Engineer: How does a binder grip a helical patch of aromatic and small nonpolar side chains bordered by acidic loops? That is the problem on coenzyme PQQ synthesis protein D (PqqD) from Pseudonocardiaceae.

The target sequence is: MSTEQATRIAVGPIRAVNENEYVATVDGGEHRVLLPHWLLAKLVAREYCQDELDGPRAVEAAVRALVEVHPGRPLPDVIEVDRLVRAEHDYLDHLASRLCRH

The starting minibinder, 78 residues long, is: SLHRSRVRVRVLRGKVEETIREVQEAVRKRLGLPVEARVLGETEDYVTLLFEVASNSPRPKRVYYILYALVYEVVLGV

Backbone model:
Amino acid sequence: MSTEQATRIAVGPIRAVNENEYVATVDGGEHRVLLPHWLLAKLVAREYCQDELDGPRAVEAAVRALVEVHPGRPLPDVIEVDRLVRAEHDYLDHLASRLCRH
Amino acid sequence: SLHRSRVRVRVLRGKVEETIREVQEAVRKRLGLPVEARVLGETEDYVTLLFEVASNSPRPKRVYYILYALVYEVVLGV
Repeated sequence: MSTEQATRIAVGPIRAVNENEYVATVDGGEHRVLLPHWLLAKLVAREYCQDELDGPRAVEAAVRALVEVHPGRPLPDVIEVDRLVRAEHDYLDHLASRLCRH
Repeated sequence: SLHRSRVRVRVLRGKVEETIREVQEAVRKRLGLPVEARVLGETEDYVTLLFEVASNSPRPKRVYYILYALVYEVVLGV
């Protein structure tokens, strides 16, 4: 159920505000996504995905992973990915799994 | 084709030599490549370093991200 919901949400368009911050449209609502560039680089360096990864693809994965771990909860206005990785049980596993999908 | 990947970071003035050594070691272990380090600027407390790697990799964005991750792991401990 949570994976199915995470796959069904409409994510996009996504635009970069700067190298550490994005604005993502999710089911018609705008959300700020704080994805520090060092974290994006760390995800690439740890080989969670062999294909080339960019900010927008990582943001989409981060949003879908959040829906997966918190099904049925409204998405926050500001999504702090580094905090989720540190603080939420299994969030990194869900994020990594989605980064390897193409 | 030859690509150059560059990462900038500010470090505490007292940490410059240690940071350079650790980054060079980490990149050599991970990529087998030498890293050039240059000072771009200094303030009273901080030094801005530029790390550069030349690579023939067919995936230059991946080399950049690996360099970035290693630099920031050394500097931030993350």

Analyst: Every structure and outcome here is a computed view of the interface, with no lab measurement behind it.

Engineer: Binder Tyr72, in the second helix, packs on target Trp38. Briefly: Tyr72→Glu and binding?

Analyst: It impairs predicted binding severely. No reliable complex emerges, probably because a short, charged side chain cannot replace a ring against the indole.

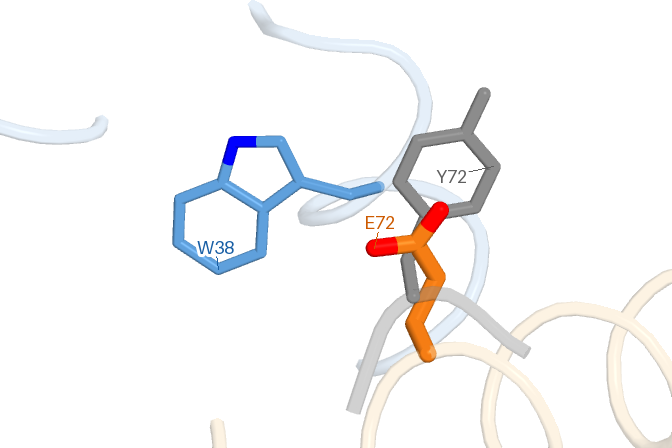
Tyr72→Glu beside Trp38, with the old side chain gray, the new one orange and target residues blue. Each close-up shows one of several predicted models, with close polar atoms joined by dashes; the text goes by what most predictions agree on, which may be fewer bonds.

Engineer: On the same helix, Ala69 rests on target Ala41. Does Ala69→Ser improve binding?

Analyst: No, predicted binding worsens. Serine still meets Ala41, but binder Tyr65 loses target Leu40. A hydroxyl so near the backbone may be costly to bury.

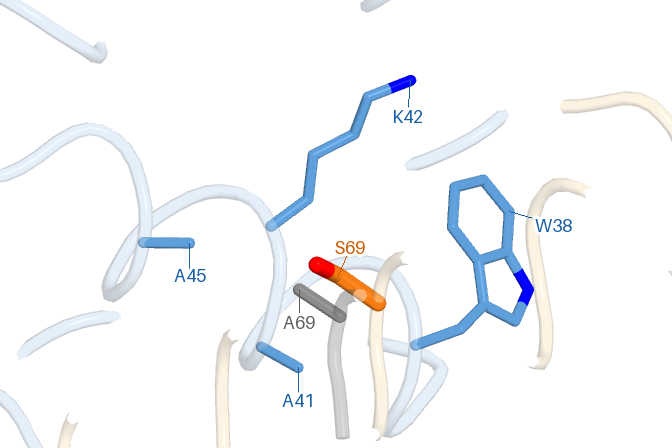
Ala69→Ser with target Trp38, Ala41, Lys42 and Ala45.

Engineer: Ile66, also on that helix, covers target Ala45. Is the Ile66→Thr variant a weaker or stronger partner?

Analyst: Weaker, by the prediction. Threonine only grazes Ala45, binder Arg30 loses its hydrogen bond to that residue's backbone, and Tyr65 leaves Leu40. The smaller, more polar side chain seems to loosen its surroundings.

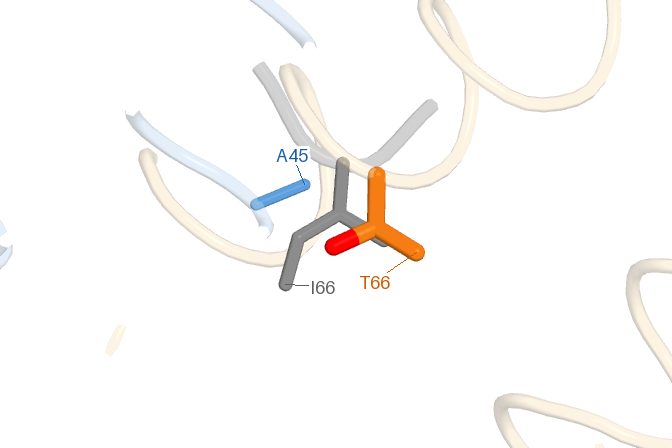
Ile66→Thr with target Ala45.

Engineer: Arg30 makes that backbone bond from the binder's first helix. What does Arg30→Tyr do?

Analyst: It impairs modelled binding. Tyrosine finds no lasting contact, presumably lacking arginine's flexible reach.

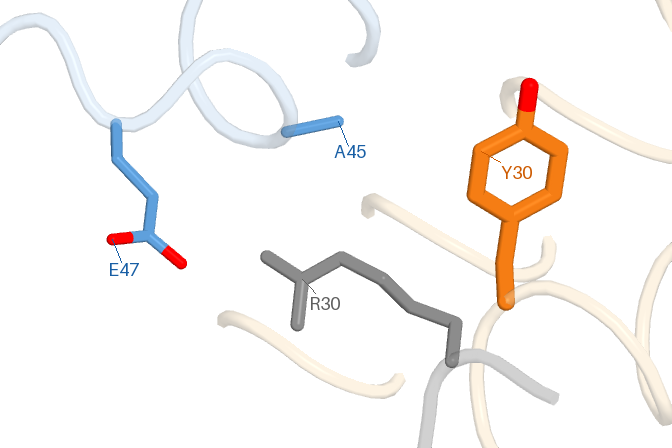
Arg30→Tyr with target Ala45 and Glu47.

Engineer: In the second helix, Arg62 hydrogen-bonds to target Val44's backbone and meets Glu47 through packing and a salt bridge. Does Arg62→Lys improve binding?

Analyst: Yes, predicted binding improves, and this variant becomes the baseline. Lysine keeps the packing and salt bridge but drops the Val44 bond. The charge pairing seems to matter more, though the contacts don't explain the gain.

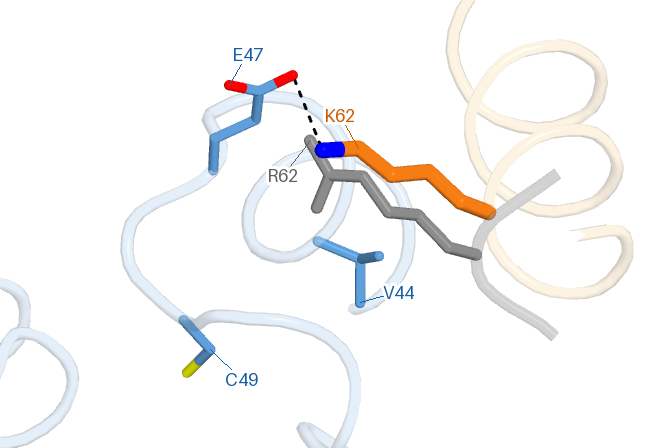
Arg62→Lys with target Val44, Glu47 and Cys49.

Engineer: The binder's terminal loop residue, Val78, packs on target Trp38, and its backbone now hydrogen-bonds to Lys42. Is Val78→Met weaker or stronger?

Analyst: Much weaker, the prediction suggests. Methionine holds no stable contact, and binder Lys62 loses its salt bridge. A long, unbranched side chain may settle poorly at a chain end.

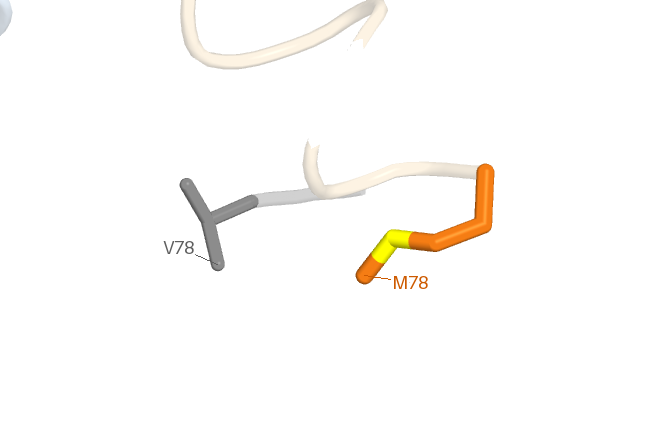
Val78→Met, with the old binder overlaid on the new pose and no target residue close enough to draw.

Engineer: Binder Arg30 still bonds to target Ala45's backbone. Briefly: Arg30→Trp and binding?

Analyst: Predicted binding falls sharply. Like tyrosine, tryptophan makes no persistent contact, suggesting that a rigid ring cannot deliver a hydrogen bond donor to that backbone.

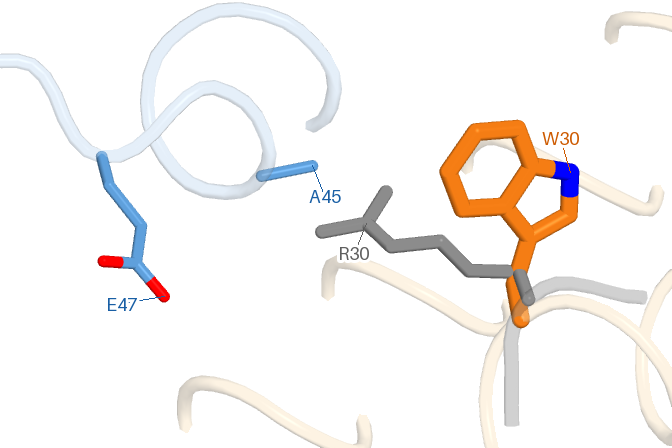
Arg30→Trp with target Ala45 and Glu47.

Engineer: With Lys62 in place, binder Ile66 still covers target Ala45. Does Ile66→Thr improve binding on this baseline?

Analyst: No, it makes predicted binding far worse. Threonine again hardly reaches Ala45 and the Arg30 bond goes, while this time binder Tyr72 loses Trp38. Isoleucine's nonpolar bulk appears to steady contacts beyond its own.

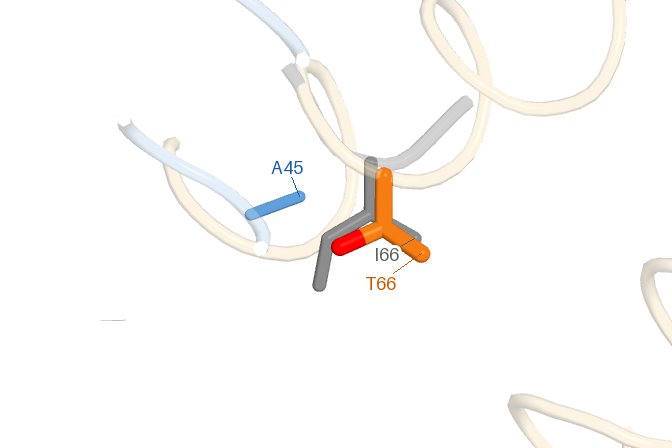
Ile66→Thr on the Lys62 baseline, with target Ala45.

Engineer: Binder Lys62 lies against target Glu47 and pairs with its charge. Is Lys62→Phe a weaker or stronger partner?

Analyst: Far weaker, as modelled. Phenylalanine packs on target Tyr48 instead. Binder Arg30 gains packing and a hydrogen bond there too, and binder Arg59 meets target Asp51. These additions apparently cannot make up for the lost salt bridge.

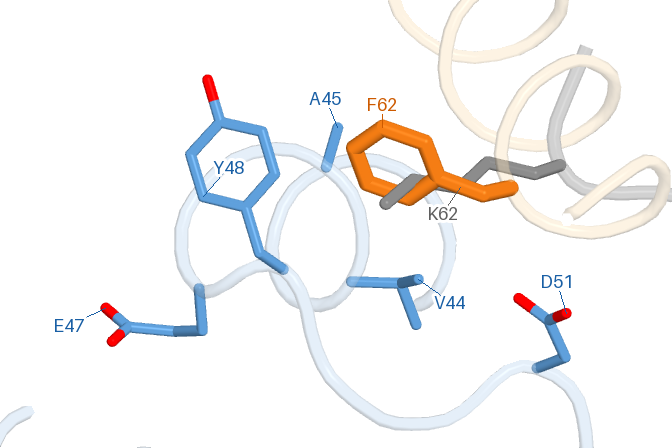
Lys62→Phe with target Val44, Ala45, Glu47, Tyr48 and Asp51.

Engineer: Tyr68, in the binder's second helix, packs on target His37, Trp38 and Ala41. What about Tyr68→Phe?

Analyst: It impairs predicted binding. The ring meets the same residues, so the missing hydroxyl seems to matter, but the contacts don't show how.

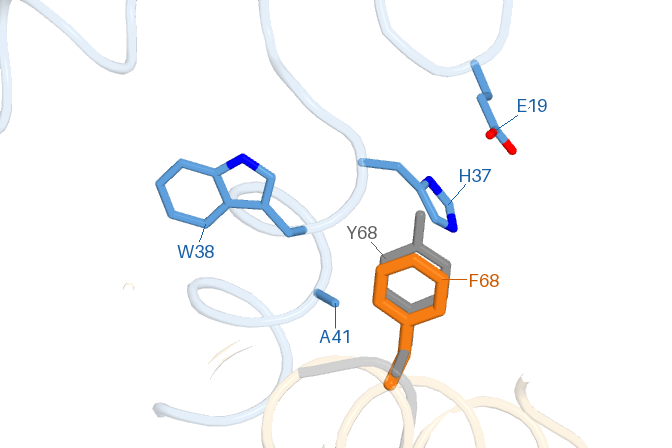
Tyr68→Phe with target Glu19, His37, Trp38 and Ala41.

Engineer: Late in that helix, Leu76 just brushes target Trp38. Does Leu76→Phe improve binding?

Analyst: Yes, the prediction improves, and Phe76 joins Lys62 in the baseline. It has no consistent target contact, so the interface doesn't explain the gain. Better packing within the binder is one possibility.

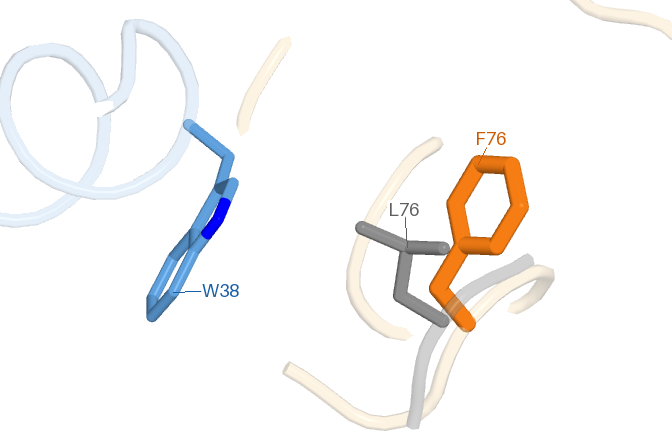
Leu76→Phe with target Trp38.

Engineer: Binder Tyr68 still spans target His37, Trp38 and Ala41. Is Tyr68→Glu weaker or stronger?

Analyst: Much weaker, the prediction indicates, with no trustworthy bound arrangement. Glutamate probably removes a broad packing surface and puts charge against a largely nonpolar patch.

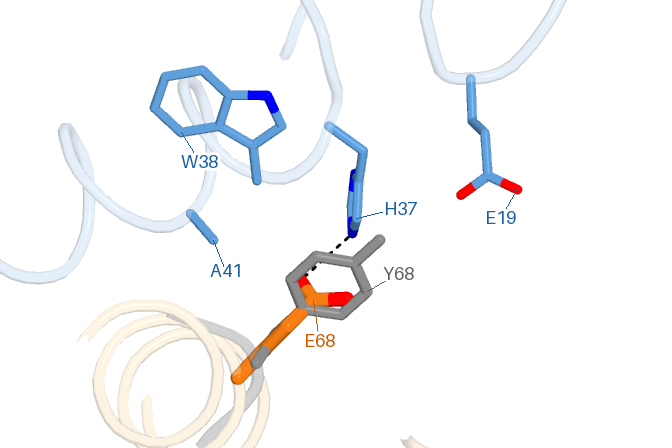
Tyr68→Glu with target Glu19, His37, Trp38 and Ala41.

Engineer: And Tyr68→Trp, replacing the same ring against those same residues?

Analyst: It badly impairs predicted binding, and the complex again cannot be placed with confidence. The indole may be too bulky. Taken together, the variants here suggest a need for both tyrosine's size and its hydroxyl.

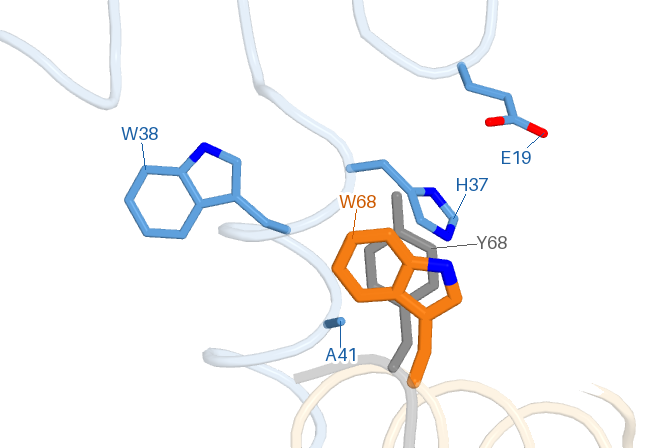
Tyr68→Trp with target Glu19, His37, Trp38 and Ala41.

Engineer: On this baseline, binder Val78 rests on target Trp38. Does Val78→Leu improve binding?

Analyst: No, it's predicted to be roughly neutral, so valine stays. Leucine keeps the Trp38 packing that methionine loses, perhaps because it is branched like valine.

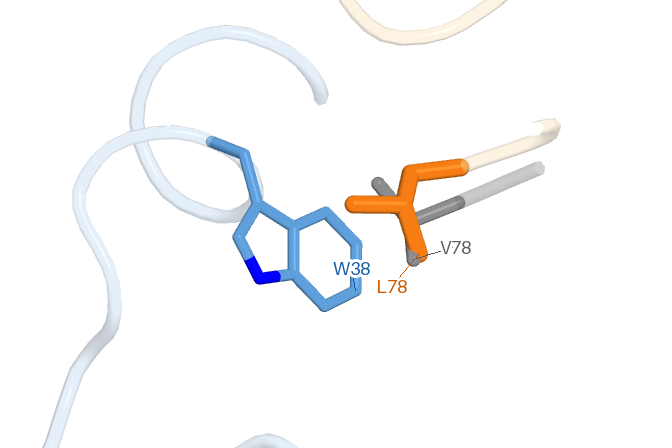
Val78→Leu with target Trp38.

Engineer: Is Val78→Ala, at that same Trp38 contact, weaker or stronger?

Analyst: Far weaker, as computed. Alanine's backbone hydrogen-bonds to target Lys42, but the Trp38 packing disappears. A methyl group is probably too short to reach the ring.

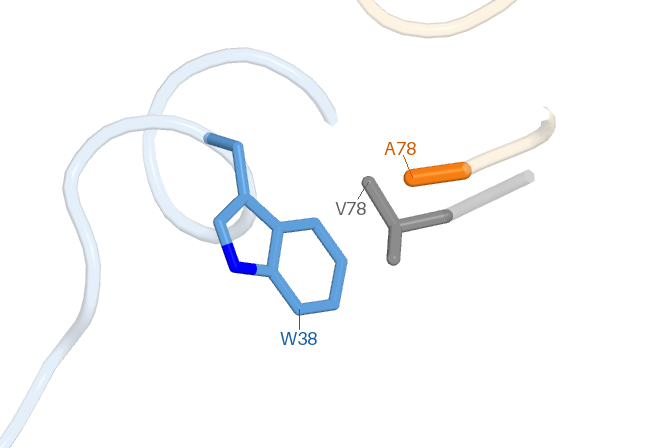
Val78→Ala with target Trp38.

Engineer: Binder Ala69 now touches target Ala41 and Lys42. Briefly: Ala69→Tyr and binding?

Analyst: Little predicted effect, so alanine stays. Tyrosine keeps those contacts, adds target Ala45 and hydrogen-bonds to Arg46. Evidently there is room for a ring, which, unlike serine, may offer nonpolar surface while carrying its hydroxyl clear. Why the extra contacts bring no gain is unclear.

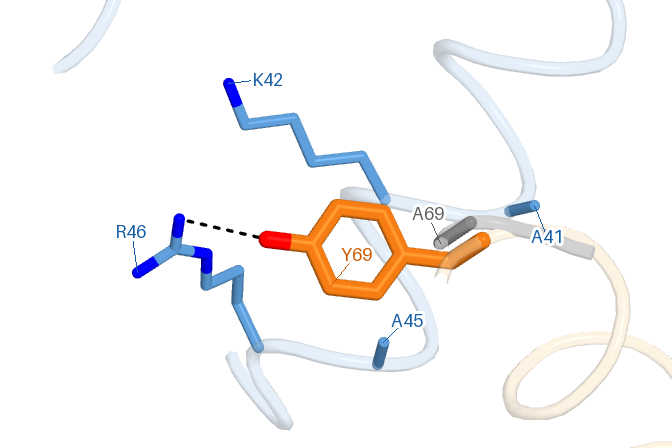
Ala69→Tyr with target Ala41, Lys42, Ala45 and Arg46.

Engineer: Which design comes out best overall?

Analyst: The one carrying Arg62→Lys + Leu76→Phe. It is predicted to bind far better than the start, with a confidently modelled interface.

Its sequence is: SLHRSRVRVRVLRGKVEETIREVQEAVRKRLGLPVEARVLGETEDYVTLLFEVASNSPRPKKVYYILYALVYEVVFGV

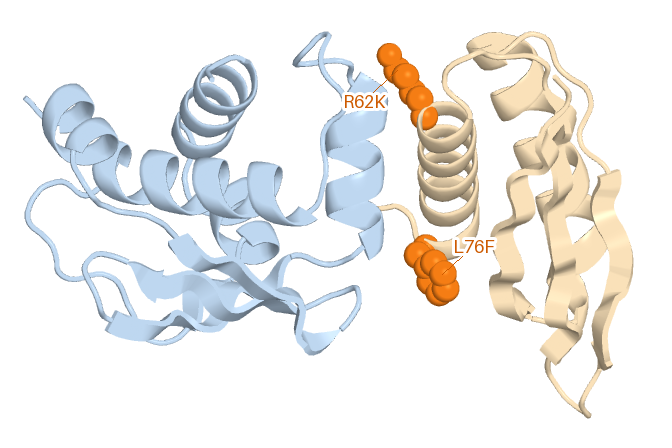
The final complex, with the target pale blue, the binder pale orange and the side chains that differ from the start as orange spheres.

Engineer: So what does this target want from a binder?

Analyst: The predictions favor a helix that lays aromatic and nonpolar side chains along the target's stretch from His37 to Ala45. On the binder, that means Tyr68 against His37, Trp38 and Ala41, Tyr72 on Trp38, and Ile66 on Ala45. Position 69 accepts alanine or tyrosine, and position 78 needs a branched side chain, valine or leucine, on Trp38. Phenylalanine is favored over leucine at 76, without a steady target contact. Binder Tyr64 hydrogen-bonds to His37, and Tyr65 covers His37, Leu40, Ala41 and Val44, though no variant tests either.

At the acidic edge, the predictions favor long, positive side chains. Binder Lys62 and Arg30 both form salt bridges with target Glu47 in the final design, and Arg30 also bonds to Ala45's backbone.

They argue against rings at binder positions 30 and 62, glutamate at 68 or 72, threonine at 66, serine at 69, methionine or alanine at 78, and even phenylalanine or tryptophan in place of Tyr68.